# Nanobody substitutions at an interface with ClpS

The target was the Clp protease protein ClpS from the Bacteroidota/Chlorobiota group.

Target sequence: MTQANKPASTEETLELEDVETSASEPWRVILYNDEDHTFEEVIAQLIKAIQCTREKASQLTFEVHHHGSAVVYEGEFDKALRVKAILEEIDLITEIKG

Starting nanobody, numbered sequentially rather than by an antibody scheme: QLQLVESGGGLVQAGGSLRLSCTASGSLYFMGWFRQGPGKEREFVASIKSDGISTYYVDSVKGRFTISRDNAKNTLYLQMNSLKSEDTAVYYCAANPSGSLTPYEHWGKGTRVTVSS

Co-folded model of the target and the binder:
């Protein structure tokens, strides 16, 4: 067996259109806890990302800290992508689920 | 060396009220209350940030319990109203001196609360 390089070929087509039907199911941005950030850093970045009140950002940050994660945004995919990108500017750990 | 000392536990009838206190030997960024009921794992109850305003509660106590702190006295409080038998537990004061999102590092010895029906 001398074939050193076998390209991984998958016939599964990623159907981006499958996300279209989630117009009735909002896209969620999930923020995960990490021990490399402070409460204040996360609050500031949440305010920047979702333009929420400091009280809401505090509630979300407490939720992340005590429960391991929180849904910080629900809505349109384009906005979810922007929220995720802003949160990740400081290396926060995020995920989008639809 | 940080020390946390709880007080105010006791026996109380269901529907009653009790106020717990926790005195710290120094200034702290996060303080909180946890509890451990019979045969259960320790669970989070409430927390408060050094500003004395930013609070967070587990759903089962919202509207019944109020966390507060007096930073001049380095004292944390938990006002418990409308007590239920499910609130029976040893209540622990916990704290982190910094604003890091790490687990709580400092713990008191606990104060026992018993809610009788």
């Amino acid at each position: 067996m001398t074939q050193a390089n076998k390209p991984a070929s998958t016939e599964e087509t990623l159907e981006l259109e499958d996300v279209e039907t989630s117009a009735s199911e909002p896209w969620r941005v999930i923020l995960y806890n990490d021990e490399d950030h402070t409460f204040e850093e996360v609050i500031a970045q949440l305010i920047k990302a979702i333009q929420c009140t400091r009280e809401k950002a505090s509630q979300l940050t407490f939720e992340v800290h005590h429960h391991g994660s929180a849904v910080v945004y629900e809505g349109e995919f384009d906005k979810a992508l922007r929220v995720k990108a802003i949160l990740e500017e400081i290396d926060l750990i995020t995920e989008i689920k639809g | 060396q940080l020390q946390l000392v709880e007080s105010g536990g006791g026996l109380v009838q269901a529907g009653g009220s009790l106020r717990l206190s926790c005195t710290a030997s120094g200034s702290l960024y996060f303080m909180g209350w946890f509890r451990q009921g019979p045969g259960k794992e320790r669970e989070f109850v409430a927390s408060i940030k050094s500003d004395g305003i930013s609070t967070y509660y587990v759903d089962s106590v919202k509207g019944r319990f109020t966390i507060s702190r007096d930073n001049a006295k380095n004292t944390l409080y938990l006002q418990m109203n409308s007590l239920k038998s499910e609130d029976t537990a040893v209540y622990y004061c916990a704290a982190n001196p910094s604003g890091s999102l790490t687990p709580y590092e400092h713990w008191g010895k606990g104060t026992r609360v018993t809610v009788s029906s």

All structures and outcomes described here were predicted computationally, and none was tested by experiment.

## The binder loop beside target His65 and His66

The first design combined Leu101Phe, Thr102Asn and Tyr104Trp. In the starting nanobody, Leu101 lay against target His37, Thr38, Phe39 and His65, Thr102 met target Glu35 and His65, and Tyr104 rested on target His65 and His66. The design scored far below the start, and no reliable binding arrangement emerged. Two larger side chains may have crowded the interface, although no single substitution could be blamed.

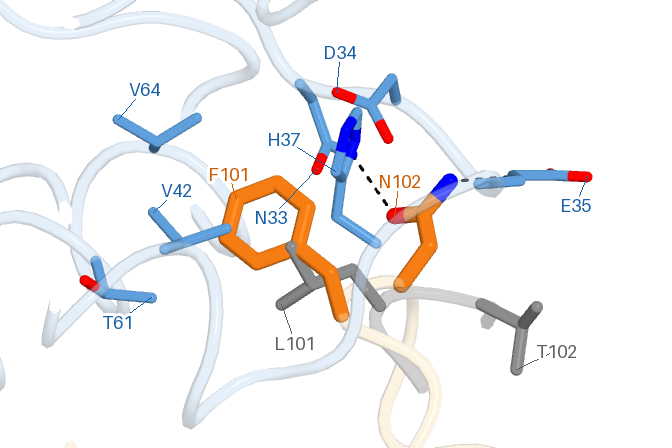
Leu101Phe and Thr102Asn, with old side chains in gray, new ones in orange, and target residues including Asn33, Glu35 and His37 in blue. Here and below, any dashes link polar atoms that lie close in one sampled model; the discussion ignores those that don't recur across predictions.

Tyr104Asn was then made alone, replacing the ring that covered both target histidines and hydrogen-bonded to His66. It was predicted to destabilize the complex severely. The nanobody could not be placed with confidence, perhaps because asparagine, though able to form hydrogen bonds, lacks the reach and flat surface of tyrosine.

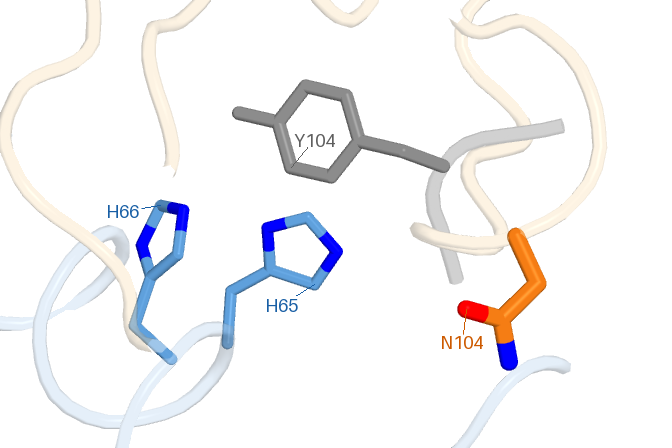
Tyr104Asn, laid onto the earlier design's pose beside target His65 and His66.

## Target Phe39, Phe62 and their surroundings

Phe30Met altered a binder residue that touched target Phe39 and Phe62. This design scored above the start and became the current lead. Met30 kept both partners, while binder Lys49 shifted its packing from target Phe39 to Phe62. A flexible nonpolar chain probably fitted against the two target rings more easily than a third rigid ring had.

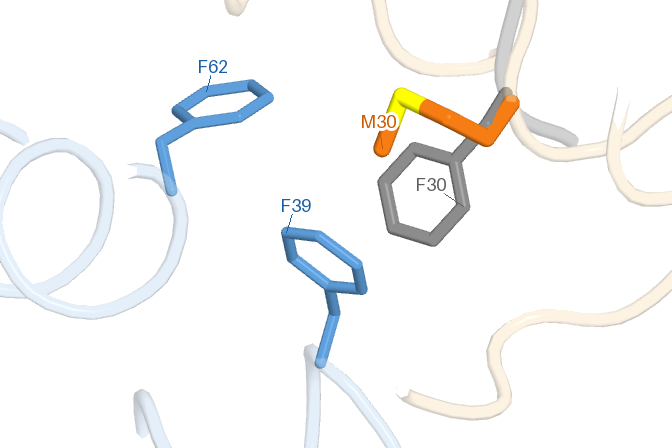
Phe30Met with target Phe39 and Phe62.

On this background, Thr102Asn replaced a threonine that leaned on target Glu35 and hydrogen-bonded through its backbone to target His65. The result fell below the current lead. Asn102 retained the backbone bond but lost the Glu35 contact, and a backbone hydrogen bond from binder Leu101 to target Asn33 also disappeared. The branched threonine may have helped to shape the loop and so position its neighbour.

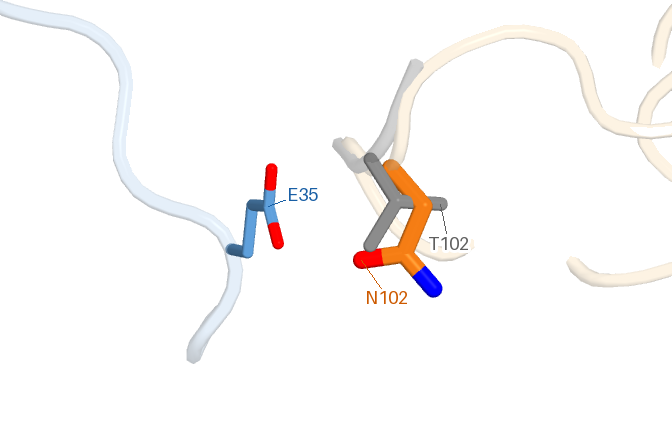
Thr102Asn beside target Glu35.

Gly99Glu added a side chain where the binder had formed a main-chain hydrogen bond with the backbone of target Phe39. Strong destabilization was predicted. No dependable model of the complex was obtained, and the earlier contacts did not explain the loss.

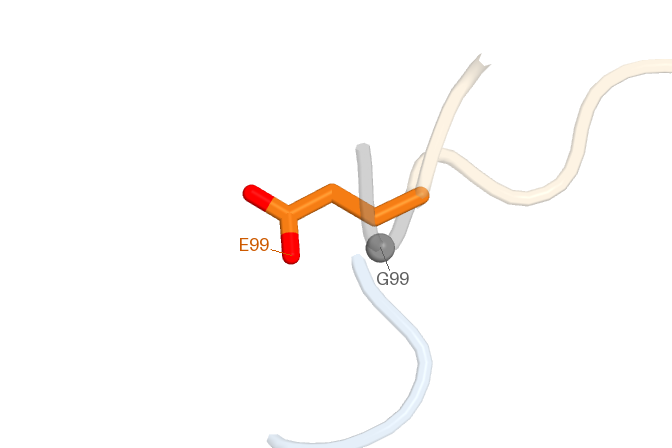
Gly99Glu, with no target residue near enough to be drawn.

The next design carried Tyr56Glu. The tyrosine had spread across target Phe62, Glu63, His66 and His67, with a hydrogen bond to the last of these. The variant scored far below the current lead, and its placement was uncertain. Glutamate removed a broad aromatic surface and would have brought a negative charge near target Glu63, either of which could have been costly.

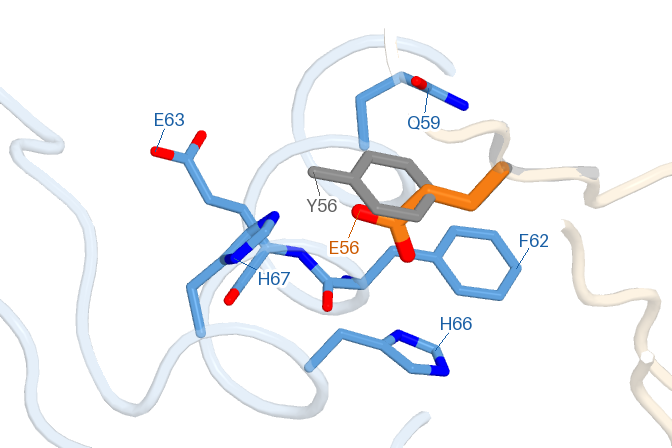
Tyr56Glu, superimposed on the earlier pose with target Gln59, Phe62, Glu63, His66 and His67.

Leu101Trp enlarged the binder residue that sat among target His37, Thr38, Phe39 and His65, with its backbone bonded to target Asn33 and His37. This substitution was predicted to destabilize the complex greatly and left no trustworthy contacts to inspect. The wide, rigid indole was probably too bulky for the space that leucine had occupied.

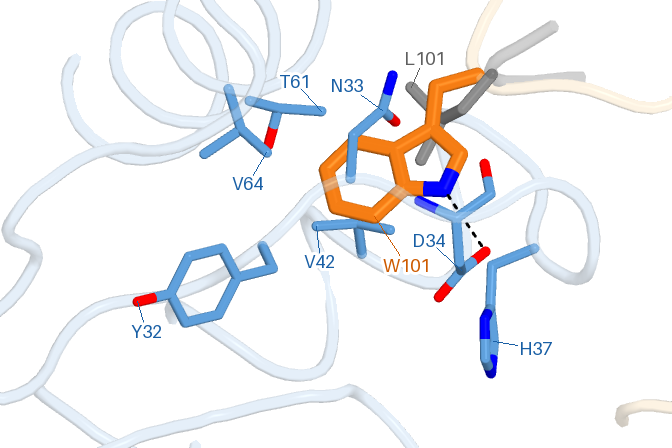
Leu101Trp among target residues including Asn33, His37, Val42, Thr61 and Val64.

## Along the target helix bearing Phe62 and His66

Ser47Thr, Ser54Arg and Tyr104Phe were introduced together. Binder Ser47 had only grazed target Phe62 and His66, binder Ser54 had rested on Phe62, and binder Tyr104 had engaged the histidine pair. The combination scored far below the current lead and yielded no convincing bound structure. Phenylalanine lacks the hydroxyl needed for a side-chain hydrogen bond to target His66, but the large, charged arginine or the threonine could also have been responsible.

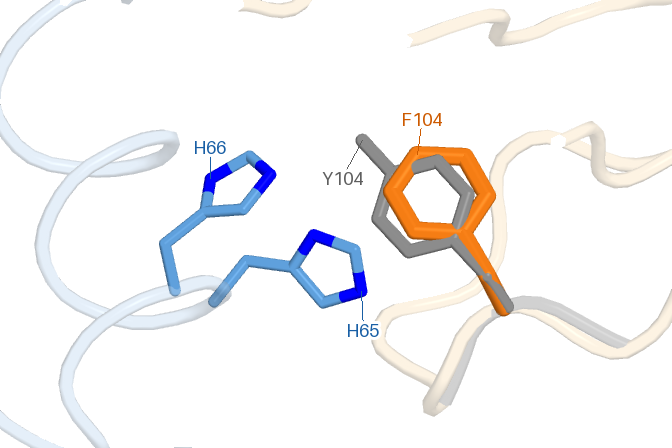
Tyr104Phe, overlaid on the earlier pose next to target His65 and His66.

Tyr104Leu placed an aliphatic side chain where tyrosine had contacted target His65 and His66. A large destabilization was predicted, with the binding geometry unresolved. Since neither polar asparagine nor nonpolar leucine could stand in for tyrosine, the histidines seemed to favor a long, planar partner, possibly with a polar tip as well.

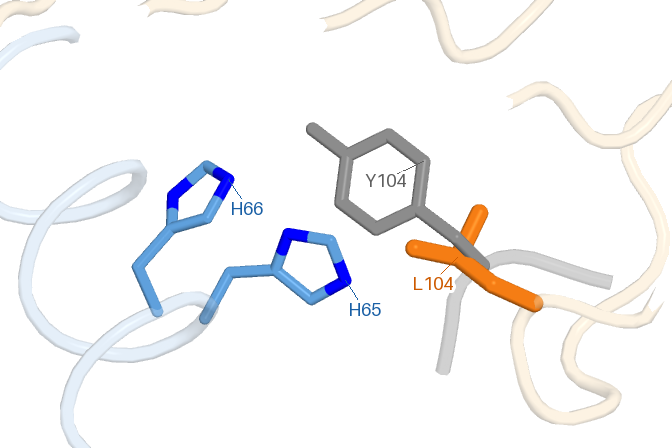
Tyr104Leu, set on the earlier pose with target His65 and His66.

Another design joined Lys49Leu, Pro97Arg and Gly99Glu. Binder Lys49 had touched target Phe62 and formed a salt bridge with target Glu40, while lying near the like charge of target Arg54. Binder Pro97 had no persistent contact, and Gly99 had its backbone bond to target Phe39. Together the substitutions were predicted to stabilize the complex, and all three joined Met30 in the current lead.

Leu49 packed against both target Phe39 and Phe62, Glu99 kept the backbone bond and reached target Thr38, and Arg97 made no lasting contact. Binder Met30 exchanged target Phe62 for His65. Better nonpolar packing and relief of charge repulsion may have outweighed the lost salt bridge, but the credit could not be divided. Gly99Glu had scored very poorly alone, so its effect evidently depended on the surrounding sequence.

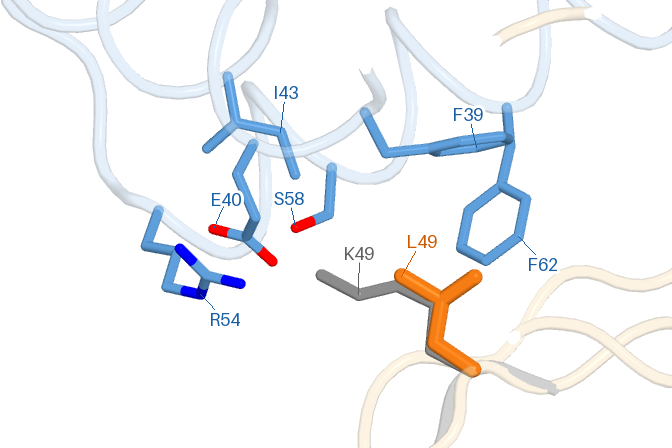
Lys49Leu with target Phe39, Glu40, Ile43, Arg54, Ser58 and Phe62.

Tyr29Trp, Thr55Tyr and Tyr56Phe followed as a group. In the current lead, Tyr29 touched target Phe39, the Thr55 backbone bonded to target Gln59, and Tyr56 lay on target Phe62, Glu63 and His66 while hydrogen-bonding to His67. This design scored far below the lead. Trp29 and Tyr55 preserved the earlier contacts, whereas Phe56 lost the hydrogen bond and packed against target His67 in place of His66. Binder Leu49 also parted from target Phe39. The missing hydroxyl at position 56 was a plausible cause, though its effect was not separated from the added bulk at the other two positions.

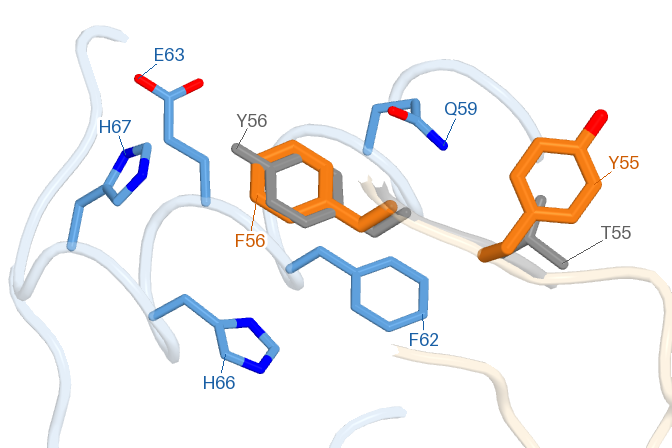
Tyr56Phe and Thr55Tyr facing target Gln59, Phe62, Glu63, His66 and His67.

## The pocket around binder position 101 and its rim

Leu101Met exchanged a branched side chain for a longer, unbranched one at the site bordered by target His37, Thr38, Phe39 and His65. The substitution was predicted to stabilize the complex and was carried forward in the current lead. Met101 kept both backbone hydrogen bonds and extended its packing to target Asn33, Val42, Thr61 and Val64. Elsewhere, binder Asp51 gained a salt bridge with target Arg54. Taken with the tryptophan result, this suggested a deep, narrow pocket whose largely nonpolar interior was accessible to a slender, flexible chain.

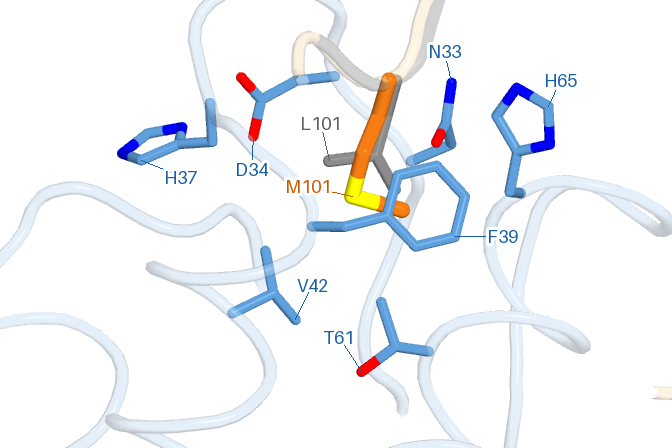
Leu101Met with target Asn33, Asp34, His37, Phe39, Val42, Thr61 and His65.

Tyr104Asn was next made in the Met101 background, where the tyrosine still contacted target His65 and His66. The design came out far below the current lead. Asn104 merely brushed His65 and no longer engaged His66. The backbone bond from binder Thr102 to target His65 was lost, as was the salt bridge from binder Asp51. A better-filled pocket apparently could not compensate for leaving the histidines uncovered.

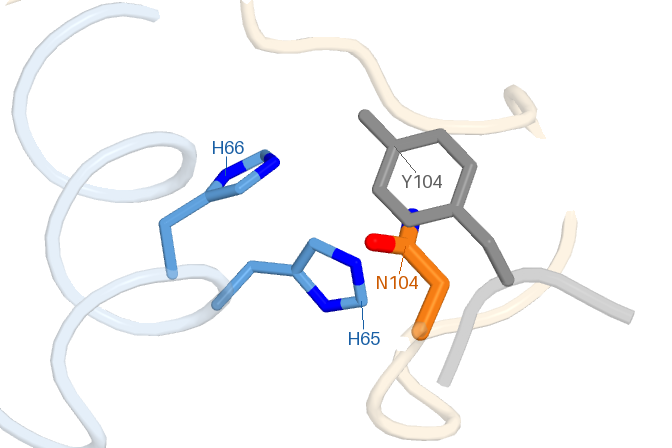
Tyr104Asn near target His65 and His66.

Met30Lys put a charged side chain of similar length where methionine had touched target Phe39 and His65. The prediction was a much less stable complex. Lys30 stayed against Phe39 and hydrogen-bonded to His65, which also gained a bond from the binder's Met101 backbone. However, binder Tyr104 lost its packing on His65, and binder Tyr29 lost a hydrogen bond to target Glu40. The new bonds probably did not repay the cost of holding a charge in a largely nonpolar patch.

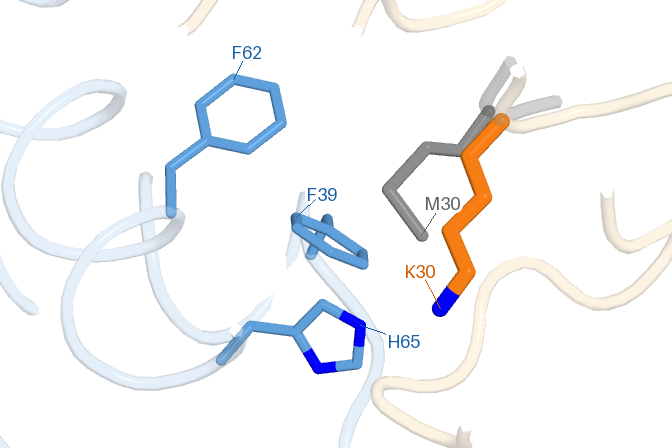
Met30Lys beside target Phe39, Phe62 and His65.

Ser54Leu, Glu99Thr and Met101His were combined in one design. Binder Ser54 had touched target Phe62, Glu99 had met target Thr38 and Phe39, and Met101 had filled the pocket. The variant scored below the current lead. Leu54 added a contact with target Ser58, and Thr99 reproduced the contacts of glutamate. His101 hydrogen-bonded to target Asn33 and His65 but did not reach Val42, Thr61 or Val64. The binder's Asp51 salt bridge and Tyr29 hydrogen bond were also lost. Polar bonds at the pocket mouth may have been a poor exchange for deep packing, although the histidine was not examined alone.

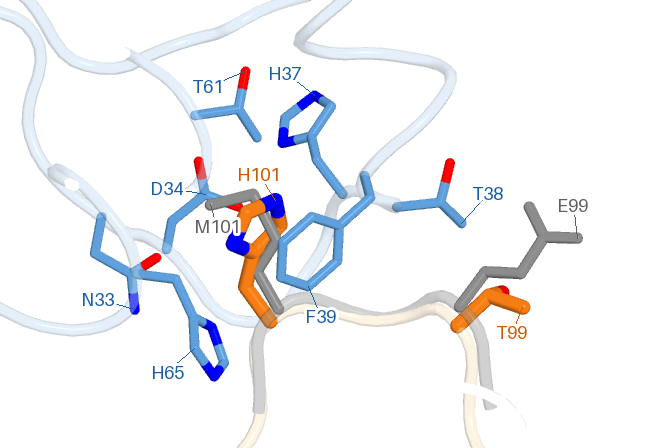
Met101His and Glu99Thr with target residues including Asn33, His37, Thr38, Phe39 and His65.

Glu99Pro, Met101Ser and Thr102Gly changed three residues of one binder loop, which had respectively contacted target Thr38 and Phe39, the pocket, and target Glu35 and His65. They were predicted to destabilize the complex substantially. Pro99 maintained the contacts at its position. Ser101 formed hydrogen bonds with target Asp34, His37 and His65 but packed only against Phe39, and Gly102 scarcely met the target. The binder's Asp51 salt bridge disappeared, along with the contact between binder Tyr56 and target His66. An emptied pocket and a looser loop offered a likely joint explanation.

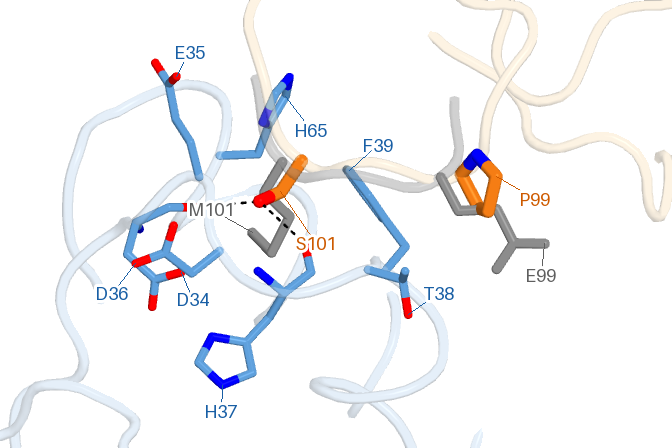
Met101Ser and Glu99Pro alongside target Asp34 through Phe39, and His65.

## The helix surface near target His67

Tyr56His installed a smaller, more polar ring where tyrosine had covered target Phe62, Glu63 and His66 and bonded to His67. This design scored below the current lead. His56 remained on target Phe62 and formed a hydrogen bond to Gln59 but gave up the other contacts, and binder Leu49 lost touch with target Phe39. Histidine seemed too short to span this surface. Its remaining ring contact may explain why the penalty was milder than that of glutamate in an earlier background.

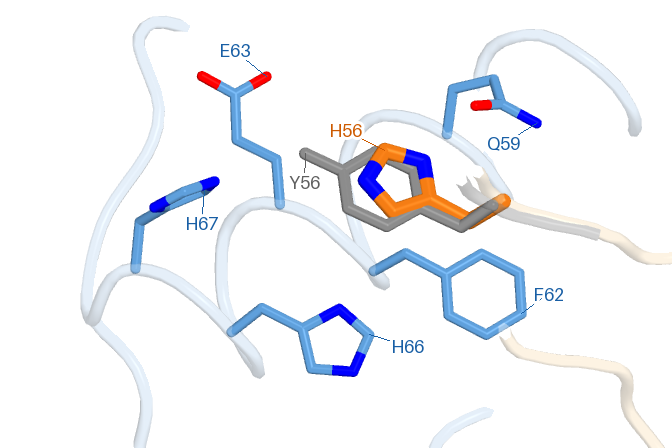
Tyr56His with target Gln59, Phe62, Glu63, His66 and His67.

## The interface as a whole

The best design carried Phe30Met, Lys49Leu, Pro97Arg, Gly99Glu and Leu101Met. It scored far above the start, and its interface was predicted with confidence.

Final sequence: QLQLVESGGGLVQAGGSLRLSCTASGSLYMMGWFRQGPGKEREFVASILSDGISTYYVDSVKGRFTISRDNAKNTLYLQMNSLKSEDTAVYYCAANRSESMTPYEHWGKGTRVTVSS

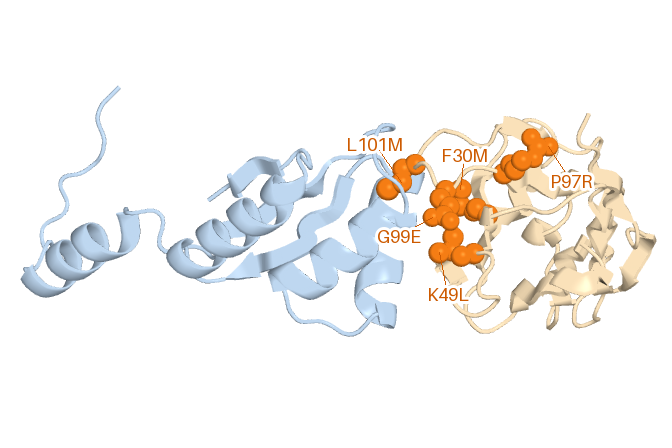
The whole final complex, with the target in pale blue, the binder in pale orange and side chains that differ from the start as orange spheres.

The predictions favored an interface carried by binder positions 30, 56, 101 and 104. Position 101 was best served by methionine, a slim nonpolar chain that reached target Val42, Thr61 and Val64. Target Phe39 and Phe62 suited nonpolar aliphatic neighbours, namely methionine at binder position 30 and, less certainly, leucine at 49. Tyrosine was preferred at both 56 and 104, where it combined ring packing with a hydrogen bond to a target histidine. Backbone hydrogen bonds from binder positions 99, 101 and 102 supported these contacts, with threonine preferred at 102 and glutamate at 99 tolerated only in company with other substitutions.

The predictions argued against a bulky ring at 101, a positive charge at 30 and shortening either tyrosine. Designs with small or polar residues at 101 also fared poorly, although they carried other changes. Across the series, added hydrogen bonds did not appear to make up for lost packing.